The binder covered a stretch of β-strands and adjoining loops on a bacterial MORN repeat variant. Exposed tryptophans, phenylalanines and tyrosines gave this surface hydrophobic patches, while arginines and lysines supplied positive charge.

Target sequence: MARRLPEKPSAQTSEPFIQNHKDGSLWATGQTKDGQPTGYWEWFRRDGTRLRSGHFTAGVQTGEWTTYDKTGQVYKVTVMKPKKPAVRSSPGGAGS

The starting design, a helical minibinder of 89 residues: NKEEEKLEKEYKKLFEKTGDVEFVLVEGFEYMLQTYKFSEEDREKFREYVNKLRTSPDPDPVLDELAKQFGSEEVKLAIKVYKKLKKEQ

Predicted starting complex, target first:
């Protein structure tokens, strides 16, 4: 079956994601599936220190998400829950 | 106003700790995803924008579109404070 050559419109497995800052140093590593982030992700500052890490499941942040200060020490850990009841109005609604 | 001052103080504190202005803004949007009441459709669309910010080294085009789709006072304020901090860099 001959197929058109799409610009990777549909990945059946996760694809590695690597992007750099403008100066060429590493900015982010992780993976995507169907255009959404998945699995373990890390972000870095230009000096190579870790900025943030955490997991996605099908584009949704899950588990513990860690923010690191400029010295590389843990500054903050946020526990993401897969389902969250609303506590505020939506930030503007659809169709704004 | 008082809400803008509080947000700017929080963003500056987080910026002093993390050294990344774009990260500070995305933290604010992640907080909204966890705490705000969205319709199912709106939550999914907002999450898609936050994911785009997490995967785009230049956030500005994503922020422009986000502001068109979600023009709440909280979103506008967060973007305003972010732009102020970015200009100071």

Each variant was built on the best design so far. Structures and binding changes alike came from a model's prediction of each interface, and none was measured.

## Variant 1: S72K

The binder's loop residue S72 had no lasting contact with the target. Much tighter binding was computed for S72K, which was carried forward. The lysine found no steady partner either, but the binder shifted position. The contacts did not explain the gain.

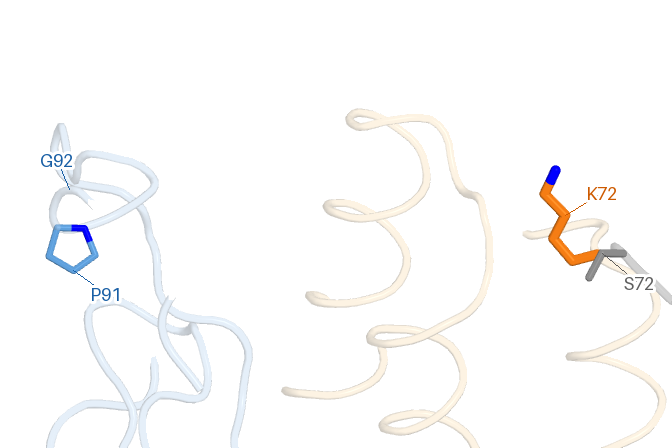
S72K near target P91 and G92, with the old side chain gray, the new one orange and target residues blue. Here and below, any dashes link polar atoms that lie close in one sampled model; the text follows the consensus of the predictions, so the two can differ.

## Variant 2: K37P/E40Y/R54M

Binder K37 and E40 lacked steady contacts, while R54, in helix 3, lay against target W43 and F56. The mutant was predicted to bind more avidly and became the best design so far. M54 kept those contacts, including a backbone hydrogen bond to W43, and added target Q61 and W65. An uncharged, flexible chain probably suited this aromatic patch near target R52, though the three substitutions were never separated.

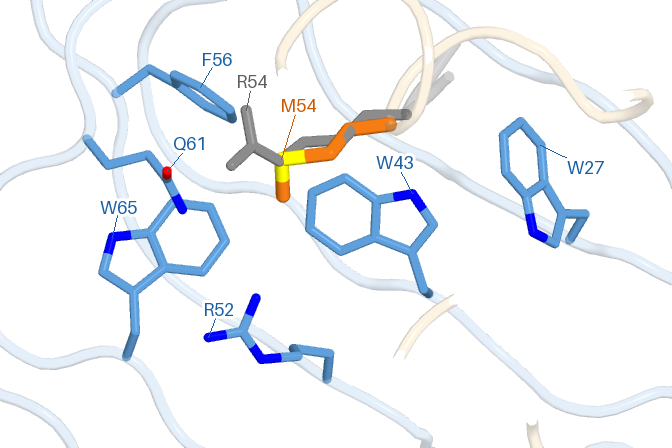
R54M among target W43, R52, F56, Q61 and W65.

## Variant 3: F38M/R43I/V50Q

Of these binder residues, only R43 in helix 3 touched the target, at K83. With the substitutions, the complex was expected to form far less readily. I43 lost that contact, Q50 hydrogen-bonded to target Q61, and the binder moved. Losing its E30 and K17 hydrogen bonds may have outweighed the new one.

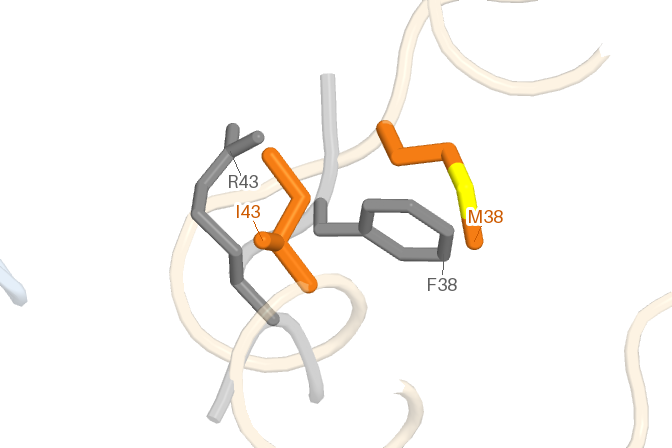
R43I and F38M, with the old binder overlaid on the new pose and no target residue near enough to draw.

## Variant 4: K17Y/F23K/S56A

Binder K17 touched target K70 and Y75, F23 in helix 2 rested on target W43, L51 and R52, and S56 grazed target W27. In predicted binding, the variant was severely impaired. It could not be placed reliably, so its contacts were unknown. A lysine facing hydrophobic residues and an arginine was one plausible cause.

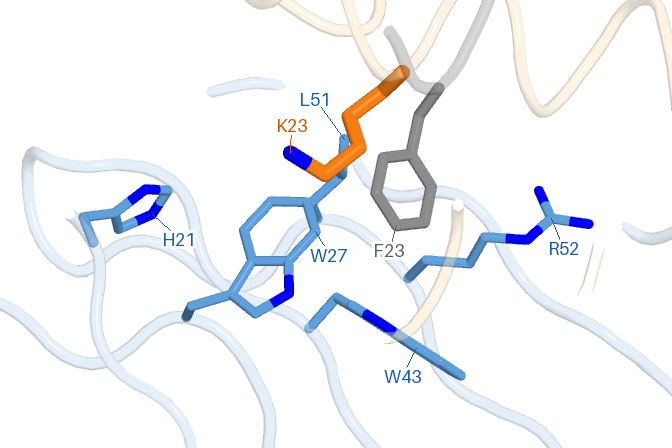
F23K with target W43, L51 and R52.

## Variant 5: T55F

Binder T55, in helix 3, sat against target F17 and W41. The predicted change for T55F was a large decrease in binding. The ring reached target P37, W41, W43 and F56 but left F17. Despite its aromatic neighbours, the site apparently preferred a small side chain.

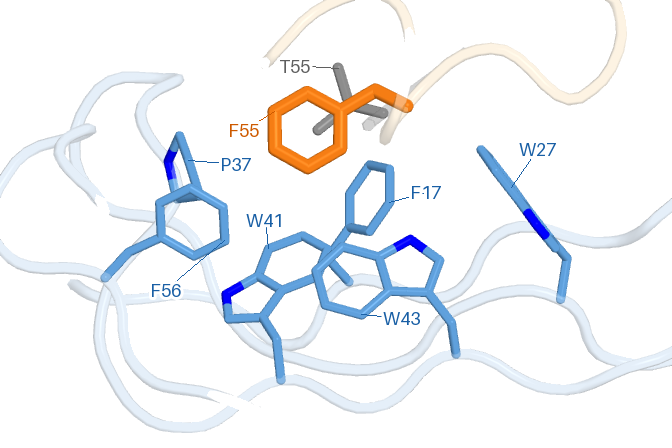
T55F among target F17, P37, W41, W43 and F56.

## Variant 6: G19E/L53I/T55I

Binder G19 and L53 brushed target K70 and W27, respectively, and T55 met target F17 and W41. Weaker binding was computed for this combination. E19 formed a salt bridge with K70, I53 had no steady partner, and I55 kept threonine's neighbours. Losing a flexible loop glycine or threonine's hydroxyl may have cost more than the bridge returned.

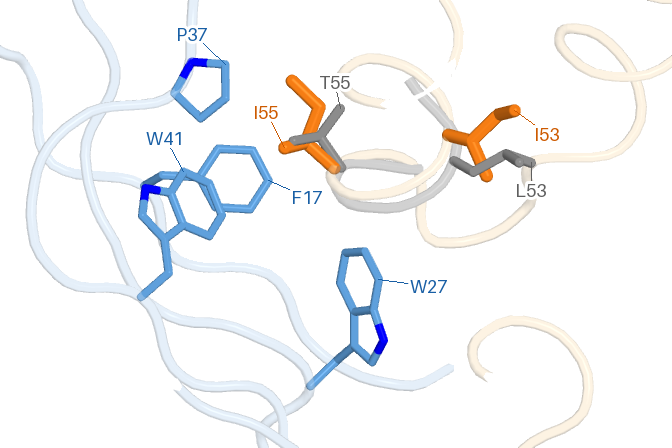
T55I and L53I near target F17, W27 and W41.

## Variant 7: Q34Y/Y40R/L53F

Binder Q34, in helix 2, leaned on target M80, while in helix 3 Y40 was free and L53 skimmed target W27. The mutant was expected to bind about as well as the best design so far and was not kept. Y34 only grazed target K81 and K83, and R40 and F53 made no lasting contact, suggesting that these positions were peripheral.

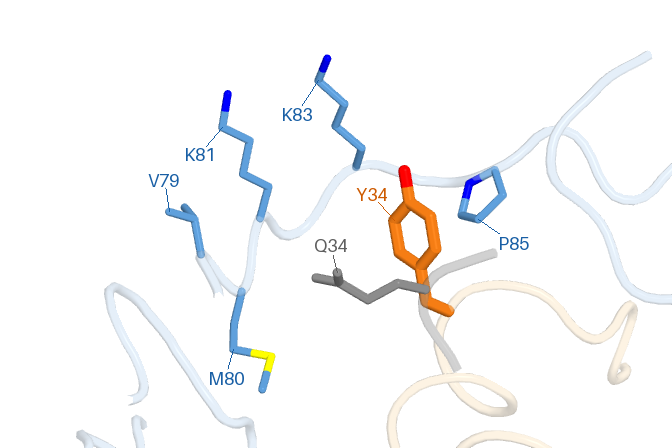
Q34Y near target M80, K81 and K83.

## Variant 8: K17M/T18W/E30D

In the binder's helix 1, the backbones of K17 and T18 hydrogen-bonded to target K70 and R45. In helix 2, E30 paired with target R52 and Q61. The altered complex was predicted to form much less readily. W18 lay on target Y75, but both backbone bonds vanished, and the shorter D30 held R52 while losing Q61. Those missing hydrogen bonds probably contributed.

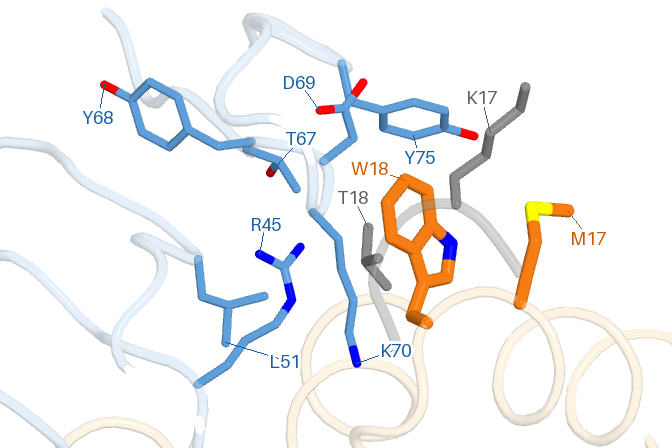
T18W and K17M near target R45, K70 and Y75.

## Variant 9: D20S

Binder D20, in the loop after helix 1, rested against target L51. Modelled binding was essentially unchanged, and the substitution was dropped. Serine still touched L51 although the binder shifted, so the negative charge seemed dispensable.

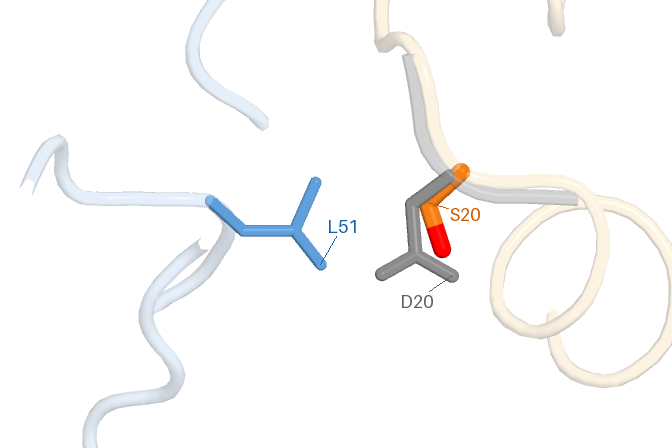
D20S beside target L51.

## Variant 10: E30K/Y40F/R47Y

Binder E30 formed a salt bridge with target R52, Y40 had no steady partner, and R47 in helix 3 lay on target V60. The prediction was a steep decrease in binding. Y47 kept V60 and hydrogen-bonded to the backbone of target Q61, but K30 put positive charge beside R52. Trading attraction for repulsion was the likeliest cause.

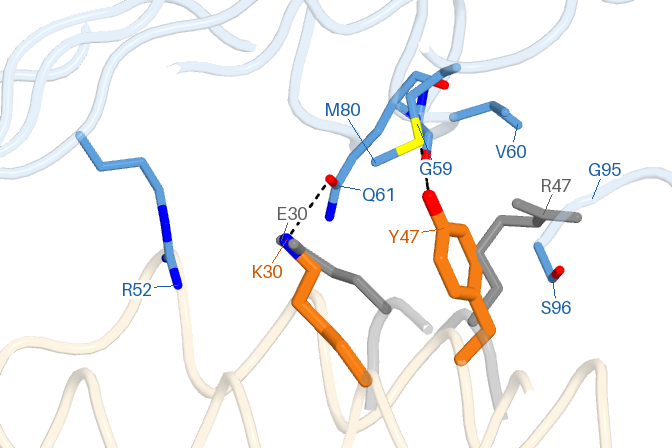
E30K and R47Y with target R52, V60 and Q61.

## Variant 11: R43Y/R47Y/P57F

Binder R43, R47 and the loop residue P57 touched target K83, V60 and W27, respectively. Far weaker binding was computed. Y43 hardly reached K83, Y47 kept V60, and F57 left W27 for target N20, H21 and K22. Proline often stacks well on tryptophan, so losing that pairing may have mattered.

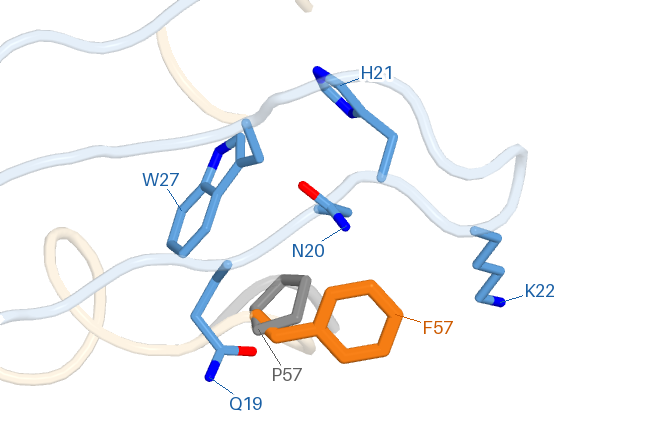
P57F near target N20, H21, K22 and W27.

## Variant 12: F23I

Binder F23 covered target W43, L51 and R52. The F23I mutant was predicted to bind far less avidly. Isoleucine met target T67 and Y75 instead, and the repositioned binder lost its E30 salt bridge and K17 backbone bond. A shorter, β-branched chain probably could not fill the original site.

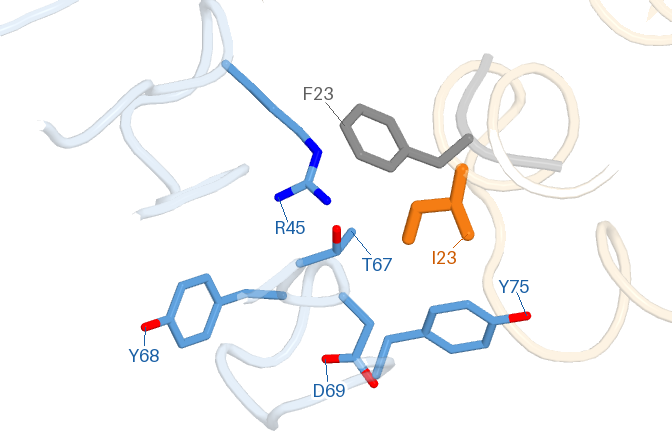
F23I near target T67 and Y75, with the old binder overlaid on the new pose.

## Variant 13: E16L/N51H/M54Q

Binder E16 and N51 hydrogen-bonded to target K70 and G59, and M54 occupied the aromatic patch around target W43. With these substitutions, the complex was expected to form far less readily. No trustworthy arrangement emerged, so a mismatch between polar glutamine and that patch remained a guess.

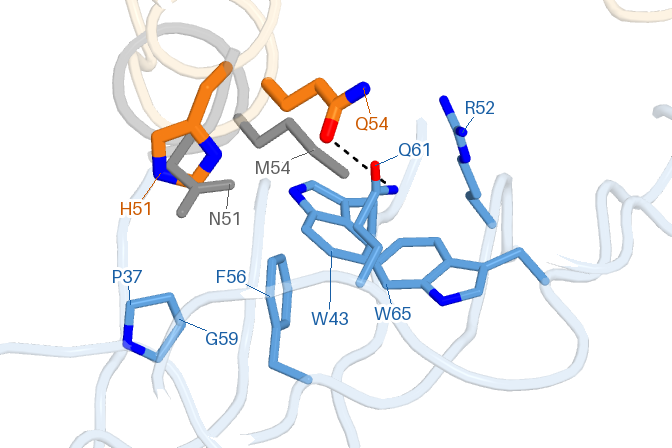
M54Q and N51H with target W43, F56, G59 and W65.

## Variant 14: L14E/F23M/F38M

Binder L14, in helix 1, touched target Y75, F23 covered target W43, L51 and R52, and the loop residue F38 had no steady contact. Predicted binding improved, making this the best design so far. E14 stayed against Y75, hydrogen-bonded to it and formed a salt bridge with target K76. M23 kept phenylalanine's partners, perhaps because it is long and unbranched, and M38 remained free. The new polar contacts plausibly helped, though no substitution was tested alone.

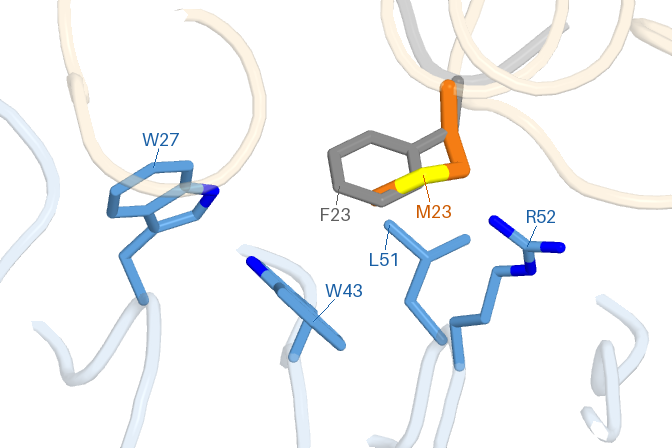
F23M against target W43, L51 and R52.

## Variant 15: D20M/T35D/S56D

Binder D20 touched target L51, T35 in helix 2 was free, and S56 brushed target W27. The modelled change was a large decrease in binding. M20 reached both L51 and W27, while neither aspartate found a partner. The binder shifted and its P57 left W27, possibly displaced by the methionine.

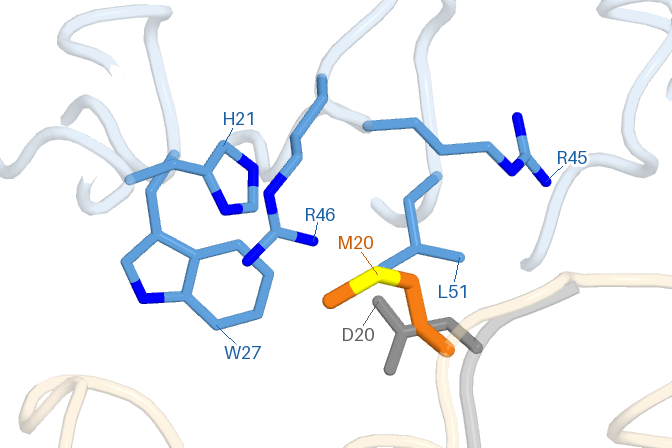
D20M near target W27 and L51.

## Variant 16: E30K/R47L/T55K

Binder E30 paired with target R52, R47 touched target V60, and T55 met target F17 and W41. Much weaker binding was computed. K30 again faced R52, L47 only grazed target G59 and V60, and K55 added a hydrogen bond to the backbone of target G35. Charge repulsion probably contributed, perhaps along with the longer chain at position 55.

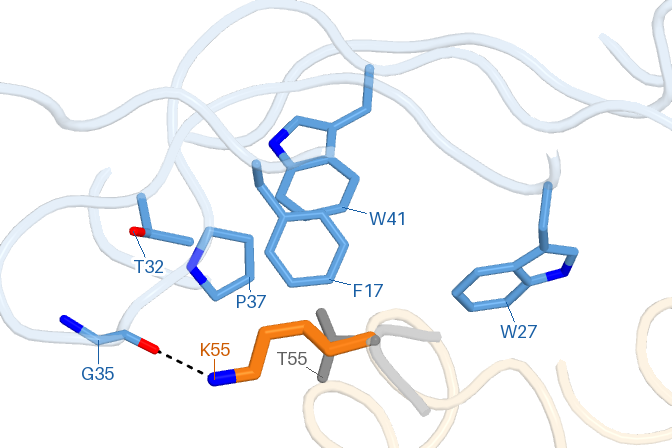
T55K among target F17, G35 and W41.

## What the target wanted

The best design overall carried L14E/F23M/K37P/F38M/E40Y/R54M/S72K and was predicted to bind far better than the start, with a confidently modelled interface.

Final sequence: NKEEEKLEKEYKKEFEKTGDVEMVLVEGFEYMLQTYPMSYEDREKFREYVNKLMTSPDPDPVLDELAKQFGKEEVKLAIKVYKKLKKEQ

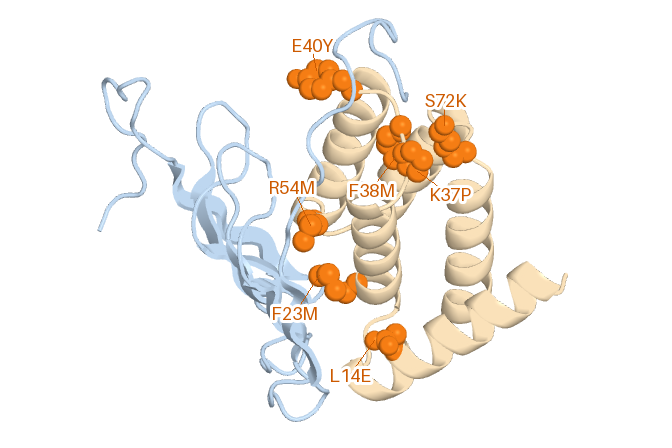
The final complex, with the target pale blue, the binder pale orange and side chains that differ from the start as orange spheres.

The predictions favored hydrophobic side chains with enough reach around target W43: methionine or phenylalanine at binder position 23, and methionine at 54. They also favored glutamates at binder positions 14, 27 and 30, facing target K76 and R52, although E27 was never varied. Around these, the best designs kept the backbone hydrogen bonds of binder residues 16 to 18, a small threonine at 55 and proline at 57 against target W27. Lysine at binder position 72 was strongly favored for reasons the contacts did not reveal.

On the binder, the predictions argued most directly against isoleucine at 23 and phenylalanine at 55. Combined substitutions also cautioned against lysine at 23 or 30, glutamine at 54 and any disturbance of the end of helix 1. Extra contacts counted for little when they came at the expense of these anchors.